User: The target is a Fis family transcriptional regulator from Actinomycetes, or possibly one domain of it: MLSDREIAILEFERRWWLDTSAKNEHIRGEFGVDPVRYFQQLNRLIERPEALDFDPVLVRMLLRRRDEEL

The starting antibody Fv is: VH: QVQLVQSGAEVKKPGSSVKVSCKASGYNLSNFNFNWVRQAPGQGLEYLGIILPAYGVTNYNEKFKGRVTITADKSTSTAYMELSSLRSEDTAVYYCARINTDDLPGSDGKDVWGQGTMVTVSS VL: DVVMTQSPLSLPVTLGQPASISCRSSQSLLNDDGVQLLYWFQQRPGQSPRRLIYQASNRDSGVPDRFSGSGSGTDFTLKISRVEAEDVGVYYCMQSIETPLTFGQGTKLEIK

Computed backbone of the complex, before any changes:
């Protein structure tokens, strides 16, 4: 079962981000955490079955992007 | 299963730099984080910083910001910590570790520590 | 920086007896999601540290159930219900509510 924060993270990842610096600034503003903390949370979240059930296309894309192989 | 193996001990003069490597092996390495922690002889643990290689993000303890640089080579699963302008007070064992400290509820997996690298700074 | 203060700093214990280590933080370690961002580590002589307790009260896998963590906010406790010879070492609390991560001074547990 996904928390409100976990859902917010997945919804944030649905957005198009042209610039890593801009993404990091929005992370600080919207989540109140350092980008390192955010990405640690994202890493754990996208491996959970509940995240896959919530948005399978997004989660599979995030896993591929993380793993270097497309 | 997952292991962290660090480079060997180093003896350095004040004012020089040291670069310690930390190679990860095992499976599921793509979500790895590398924390660096040091321990002066007979003293406690002191945090230096972290890198998440998959996302290219770092965070440093401000105490060391001007002197510490943490990098990683994703293709070799190796992280590096470089400390410049060495002082005798930097004599310590330097550890790399995977430590999951995200604030999501529930288990985040077991920590993994390297064997430590002794760096001695003396004239 | 968040200051982590441990007591006692030296803890001689008789085998088979309980041990208790206190850790206090200079600010609350409770985050907005109700998680206590407090961790306990053990360092046996000559070894790298290992984590025992995550998020104040959860044991890592492979950690004996004689170890337990408790507390909230700024006050936390690690308890060993019956000290064994292998428990000799230094114990550290650590916070992750703010950067940089900070450790307590350590508590050296010895068998007397």
């Amino acid at each position: 079962m996904l928390s409100d924060r976990e859902i917010a993270i997945l919804e944030f990842e649905r957005r198009w981000w042209l610039d890593t610096s801009a993404k990091n600034e929005h992370i600080r503003g919207e989540f109140g955490v350092d980008p390192v903390r955010y990405f640690q949370q994202l890493n754990r979240l996208i491996e959970r079955p509940e995240a896959l059930d919530f948005d399978p296309v997004l989660v599979r894309m995030l896993l591929r992007r993380r793993d270097e192989e497309l | 299963q997952v292991q962290l193996v660090q480079s060997g001990a180093e003896v350095k003069k004040p004012g020089s730099s040291v670069k310690v490597s930390c190679k990860a092996s095992g499976y599921n390495l793509s979500n790895f984080n590398f924390n660096w922690v040091r321990q002066a002889p007979g003293q406690g643990l002191e945090y230096l910083g972290i890198i998440l290689p998959a996302y290219g993000v770092t965070n440093y303890n401000e105490k060391f910001k001007g002197r510490v640089t943490i990098t990683a080579d994703k293709s070799t699963s190796t992280a590096y910590m470089e400390l410049s302008s060495l002082r005798s007070e930097d004599t310590a064992v330097y550890y790399c570790a995977r430590i999951n400290t995200d604030d999501l509820p529930g288990s985040d997996g077991k920590d993994v520590w390297g064997q430590g690298t002794m760096v001695t700074v003396s004239s | 920086d968040v200051v982590m203060t441990q007591s006692p700093l030296s803890l001689p214990v008789t085998l088979g007896q309980p041990a208790s280590i206190s850790c206090r933080s200079s600010q609350s370690l409770l985050n907005d999601d109700g998680v206590q961002l407090l961790y306990w580590f053990q360092q046996r002589p000559g070894q790298s540290p290992r984590r025992l307790i995550y998020q104040a009260s959860n044991r890592d896998s492979g950690v004996p159930d004689r170890f337990s963590g408790s507390g909230s906010g700024t006050d936390f406790t690690l308890k060993i219900s019956r000290v064994e010879a292998e428990d000799v070492g230094v114990y550290y609390c650590m916070q992750s509510i703010e950067t940089p991560l900070t450790f307590g001074q350590g508590t050296k547990l010895e068998i007397k």

Where do they meet?

Reply: The site is mostly helical. Heavy-chain CDR-H2 covers target V36 and F39, CDR-H1 reaches target E47, R66 and D67, and CDR-H3 gathers around target R44. The light chain adds polar contacts with target R5 and R37. Numbering runs sequentially along each chain. All structures and binding outcomes here are computed, with no measured affinities behind them.

User: What happens with heavy-chain Y55→L / light-chain L101→Y?

Reply: This design scores far below the start, which remains the parent. Heavy-chain Y55 lies against target F39, N43 and R66 and hydrogen-bonds to N43, whereas leucine keeps only F39. Light-chain 101 is marginal to the interface either way. The pose shifts, and the lost ring is a likely cause, though the mutations are not tested separately.

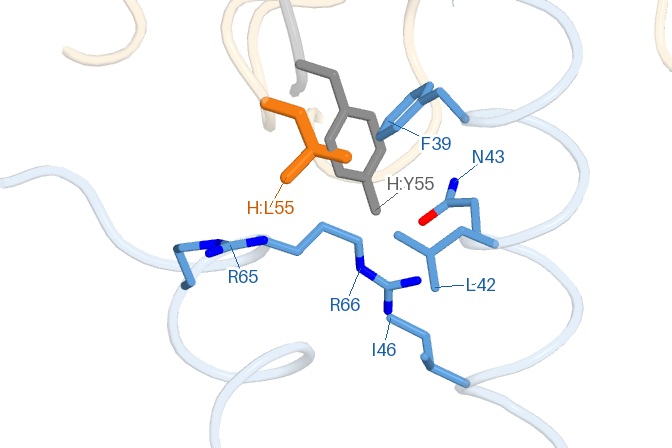
Heavy-chain Y55→L, with the old side chain gray, the new one orange, and target residues including F39, N43 and R66 blue. Here and below, any dashes link polar atoms that lie close in one sampled model; the text goes by what most predictions agree on, which may be fewer bonds.

User: And heavy-chain I50→R / D103→H?

Reply: It is expected to be a much weaker binder than the parent. Heavy-chain I50 touches target V36, while D103 meets target R37 and hydrogen-bonds to Q41. The variant cannot be placed reliably, but a long, charged arginine plausibly suits the nonpolar valine poorly.

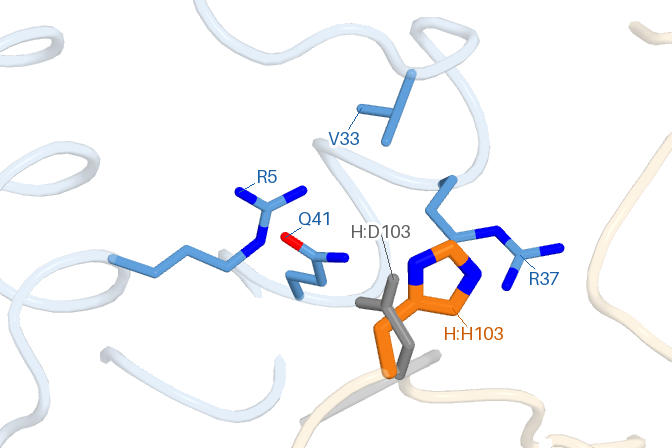
Heavy-chain D103→H, overlaid on the parent's pose near target R37 and Q41.

User: How about heavy-chain D108→K / light-chain S96→L?

Reply: This pair scores above the parent and is carried forward. Heavy-chain 108 stays against target R44, and reversing its charge adds a salt bridge to target E47, which may explain the gain. Light-chain 96 keeps its backbone hydrogen bond to target R37, and heavy-chain T101 gains a hydrogen bond to target Q40.

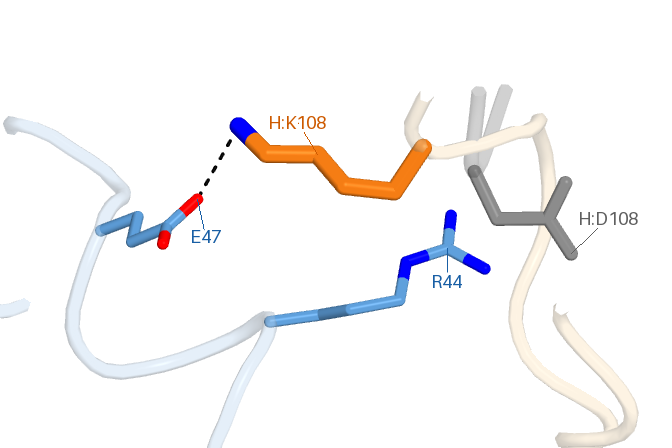
Heavy-chain D108→K beside target R44 and E47.

User: What does heavy-chain D102→A / L104→F do?

Reply: It scores far below the new parent. There, heavy-chain D102 forms a salt bridge with target R44, and L104 rests on target Q41 and R44. Alanine removes the charge and phenylalanine demands more room, so either could disturb this patch, but the variant's pose is too uncertain to tell.

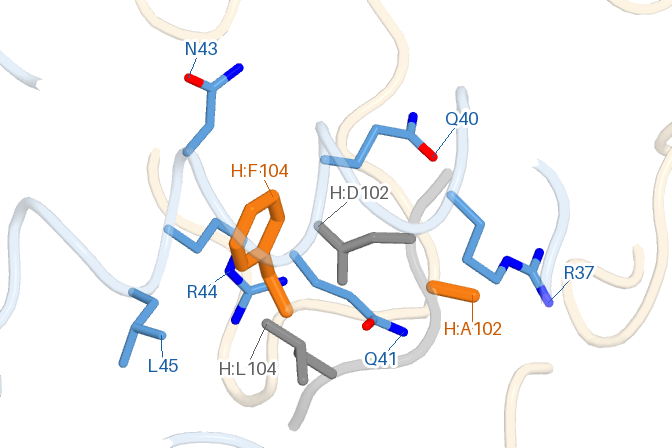
Heavy-chain D102→A / L104→F, overlaid on the parent's pose near target Q40, Q41 and R44.

User: And heavy-chain T58→I / L104→T?

Reply: A much weaker binder is expected. Heavy-chain 58 only grazes target V36 before and after. At heavy-chain 104, the shorter, more polar threonine gives up leucine's contacts with target Q41 and R44, and its loop neighbours D102 and D103 also lose packing. Leucine may help seat CDR-H3.

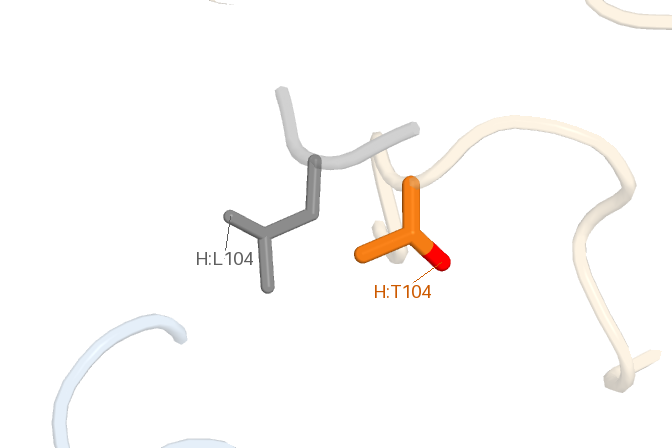
Heavy-chain L104→T, with the parent overlaid on the variant's pose.

User: What about heavy-chain S30→Y / Y55→Q?

Reply: The design scores below the parent. Heavy-chain 30 trades a hydrogen bond to target D67 for packing against D67 and L70. Heavy-chain Q55 still touches target F39 and hydrogen-bonds to N43, but leaves R66, suggesting that a polar group alone cannot replace the ring. The salt bridge to target E47 also disappears.

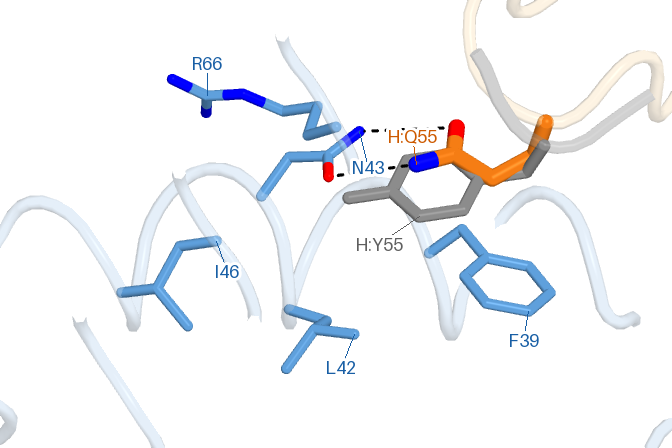
Heavy-chain Y55→Q among target F39, N43 and R66.

User: How does heavy-chain N100→Y / G106→Y fare?

Reply: It is expected to be a weaker binder. In the parent, heavy-chain N100 brushes target R44 and G106 makes a backbone hydrogen bond to it. Neither tyrosine finds a lasting contact, and heavy-chain D103 lets go of target R37 and Q41. The bulky rings may distort a loop that benefits from glycine's flexibility.

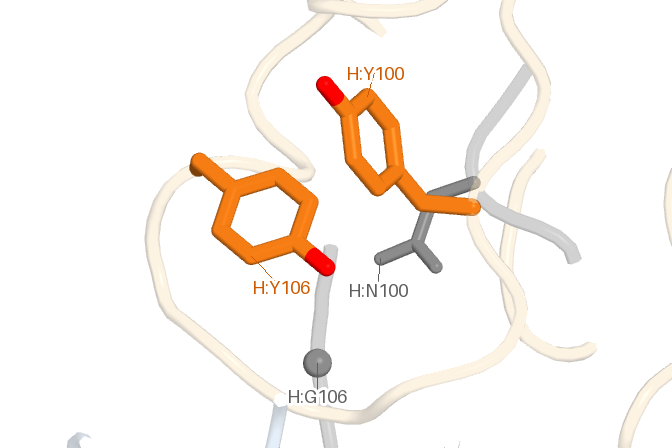
Heavy-chain N100→Y / G106→Y, with the parent overlaid on the variant's pose.

User: And heavy-chain N31→Y / N59→W?

Reply: This one scores far below the parent. The heavy-chain asparagines hydrogen-bond to target acids, N31 to E47 and N59 to D34. Both bonds vanish, leaving the tyrosine against target R66 and the tryptophan against target D34 and V36. Heavy-chain K108 loses its salt bridge too. Small amides seem better matched to these carboxylates.

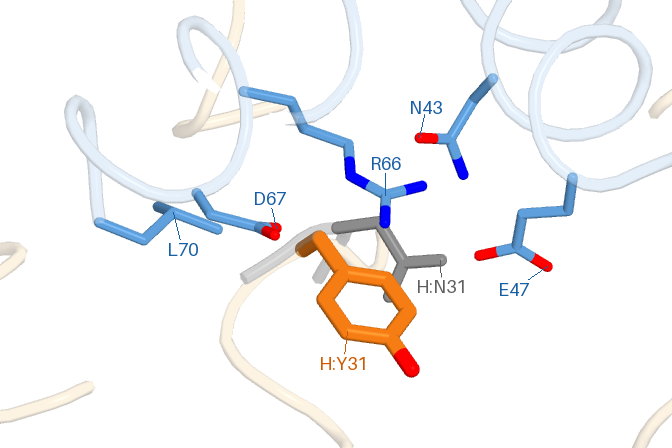
Heavy-chain N31→Y near target N43, E47 and R66.

User: What comes of heavy-chain P53→L / Y55→W?

Reply: It is expected to be a stronger binder and becomes the parent. Heavy-chain L53 reaches target L70, where proline has no stable contact. Heavy-chain W55 keeps target F39 and R66 and exchanges N43 for the nonpolar L42 and I46. Heavy-chain framework residue K74 also gains hydrogen bonds to the target backbone at R65 and R66. Broader hydrophobic packing plausibly outweighs some contacts lost elsewhere, though neither mutation can take sole credit.

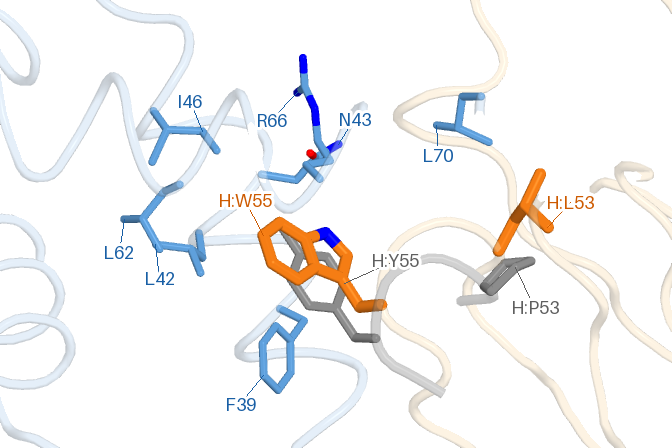
Heavy-chain P53→L / Y55→W with target F39, L42, I46, R66 and L70.

User: What about heavy-chain L52→T / L53→S?

Reply: That scores far below the parent. Heavy-chain L52 spans target V36, F39 and Q40, and L53 touches target L70. No dependable pose emerges for the variant, but small polar side chains would presumably cover these largely nonpolar surfaces less well.

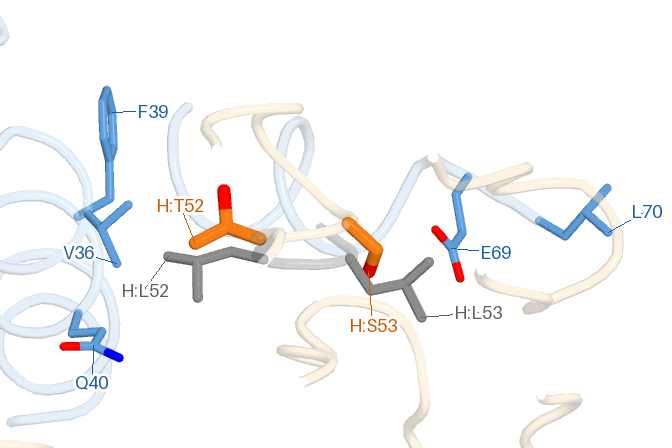
Heavy-chain L52→T / L53→S with target V36, F39, Q40 and L70.

User: And heavy-chain N33→G / N59→P?

Reply: The prediction is a much weaker binder. Heavy-chain N33 only skims target Q40, while N59 hydrogen-bonds to target D34. Proline cannot donate that bond, and both mutations could alter the backbone. This remains inference, since the variant has no reliable placement.

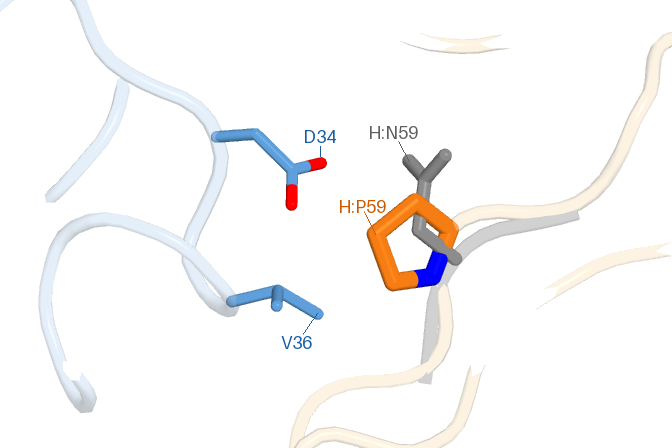
Heavy-chain N59→P, overlaid on the parent's pose beside target D34 and V36.

User: How does heavy-chain S30→Q / L52→N compare?

Reply: It scores far below the parent, in which heavy-chain S30 touches target R66 and L52 covers target V36, F39 and Q40. The new contacts cannot be modelled with confidence. Asparagine is close to leucine in size, so its polarity may be the problem.

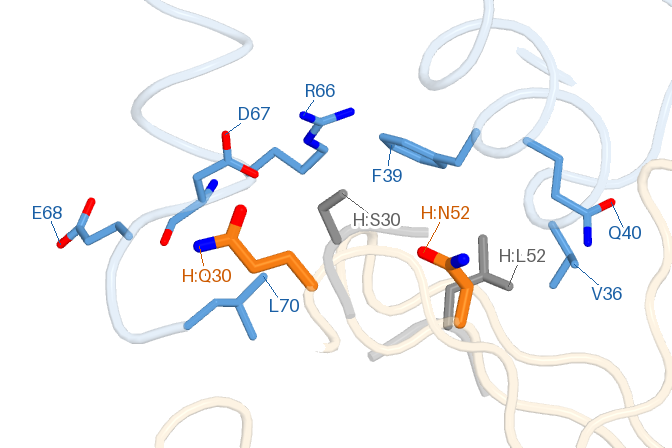
Heavy-chain S30→Q / L52→N, overlaid on the parent's pose near target V36, F39, R66 and D67.

User: What happens with light-chain L96→S / P100→S?

Reply: This design scores above the parent and replaces it. Light-chain L96 has no persistent contact in that parent, and returning to serine restores the backbone hydrogen bond to target R37. Light-chain 100 stays off the target either way, but its neighbour T99 now meets target D34 and V36, so CDR-L3 may settle more comfortably. Heavy-chain S30 regains its bond to target D67, although heavy-chain T101 and D103 lose polar contacts.

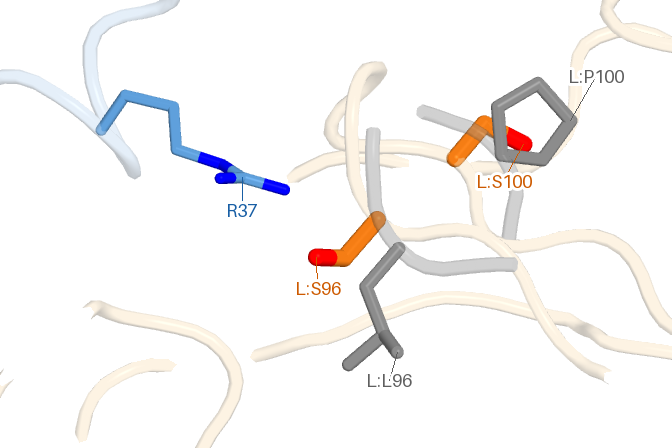
Light-chain L96→S / P100→S with target R37.

User: And heavy-chain L29→R / V57→Q?

Reply: It is expected to be a much weaker binder. Heavy-chain 29 shifts from grazing target L70 to grazing D67. Heavy-chain Q57 keeps target V36 and F39 and adds a hydrogen bond to N24, but loses P35. Elsewhere, heavy-chain L53 leaves target L70 while other contacts form. These mixed changes do not clearly explain so large a drop.

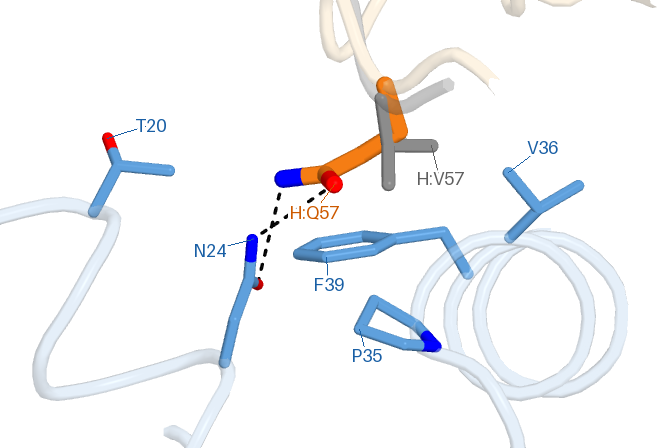
Heavy-chain V57→Q near target N24, P35, V36 and F39.

User: What about heavy-chain W55→Y / K108→H?

Reply: It scores about level with the parent, which is retained. Like tryptophan in this parent, heavy-chain Y55 contacts target F39 and R66 and hydrogen-bonds to N43, though it misses L42. Neither residue at heavy-chain 108 holds a steady contact here. Either ring seems acceptable at 55, and the earlier salt bridge to target E47 appears dispensable.

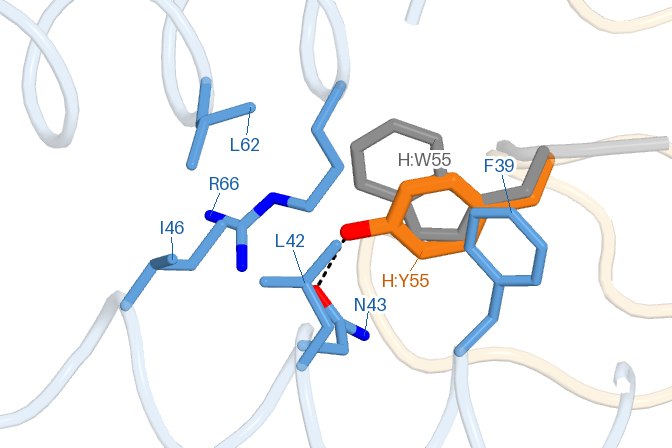
Heavy-chain W55→Y among target F39, L42, N43 and R66.

User: How does heavy-chain L52→D / light-chain T99→D do?

Reply: A much weaker binder is expected. Heavy-chain D52 hydrogen-bonds to target N43 but abandons leucine's contacts with V36, F39 and Q40. Light-chain D99 loses threonine's contact with target V36 and its hydrogen bond to R37, and puts a negative charge beside target D34. Lost packing and charge repulsion probably both contribute.

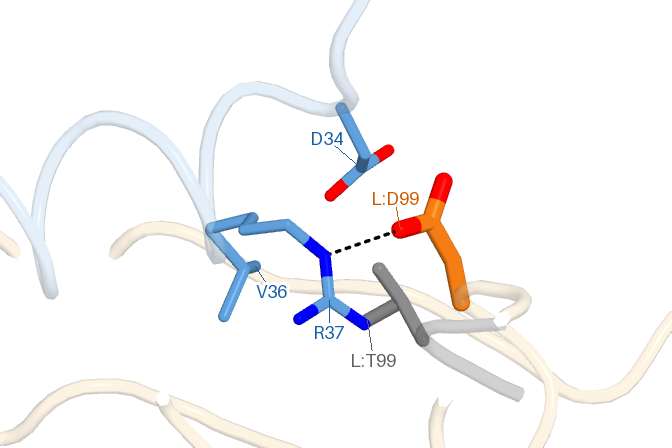
Light-chain T99→D beside target D34, V36 and R37.

User: And heavy-chain A54→V / D103→Q?

Reply: The pair scores far below the parent. Heavy-chain V54 keeps alanine's contact with target R66 and adds L70, while heavy-chain 103 goes from no steady contact to touching target R37. However, heavy-chain L53 loses target L70, and S30 loses its bond to target D67. Valine may crowd that corner, but the contacts leave the size of the fall unexplained.

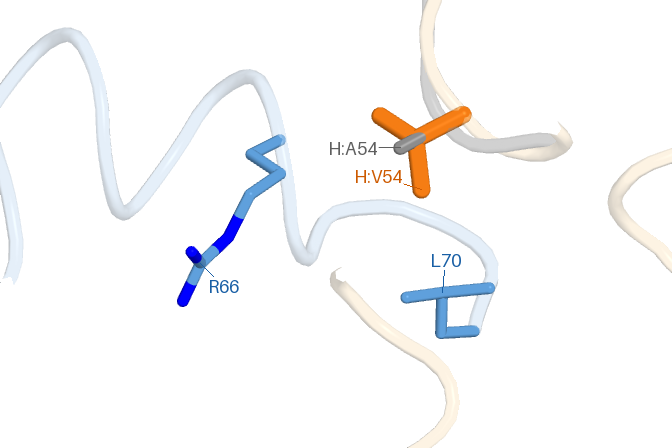
Heavy-chain A54→V next to target R66 and L70.

User: Which design is best overall?

Reply: The best carries heavy-chain P53→L / Y55→W / D108→K and light-chain P100→S, with light-chain 96 back at serine. It scores far above the start, and its interface is predicted with confidence. Its sequence is: VH: QVQLVQSGAEVKKPGSSVKVSCKASGYNLSNFNFNWVRQAPGQGLEYLGIILLAWGVTNYNEKFKGRVTITADKSTSTAYMELSSLRSEDTAVYYCARINTDDLPGSKGKDVWGQGTMVTVSS VL: DVVMTQSPLSLPVTLGQPASISCRSSQSLLNDDGVQLLYWFQQRPGQSPRRLIYQASNRDSGVPDRFSGSGSGTDFTLKISRVEAEDVGVYYCMQSIETSLTFGQGTKLEIK

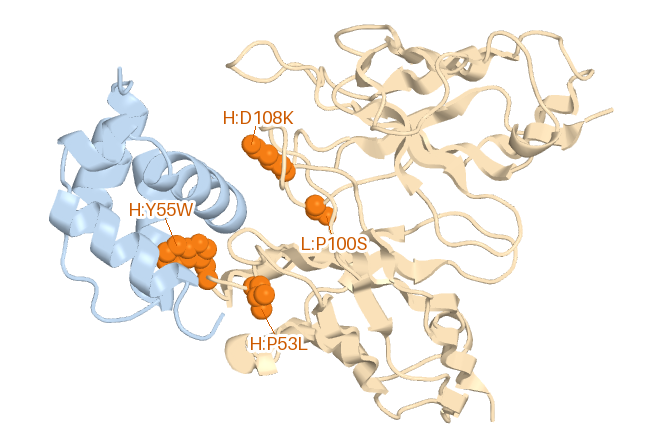
The whole final complex, with the target pale blue, the binder pale orange, and side chains that differ from the start as orange spheres.

User: What does this target want from a binder?

Reply: The predictions favor a hydrophobic CDR-H2 over target V36 and F39, supplied by heavy-chain I50, L52 and V57, with L53 reaching target L70 and a small alanine at 54. At heavy-chain 55 they favor tryptophan or tyrosine, rings that span target F39 and R66 and can hydrogen-bond to N43.

Around that core, they favor compact polar side chains: heavy-chain S30, N31 and N59 facing target D67, E47 and D34 respectively, and light-chain S96 and T99 by target R37. Heavy-chain L104 rests against target R44, and heavy-chain K74 bonds to the target backbone around R66.

Because the mutations come in pairs, lessons about single positions are inferences. With that limit, the predictions argue against polar or charged residues in the hydrophobic core, especially at heavy-chain 52, against bulky rings replacing the hydrogen-bonding asparagines or crowding CDR-H3, and against an acid beside target D34.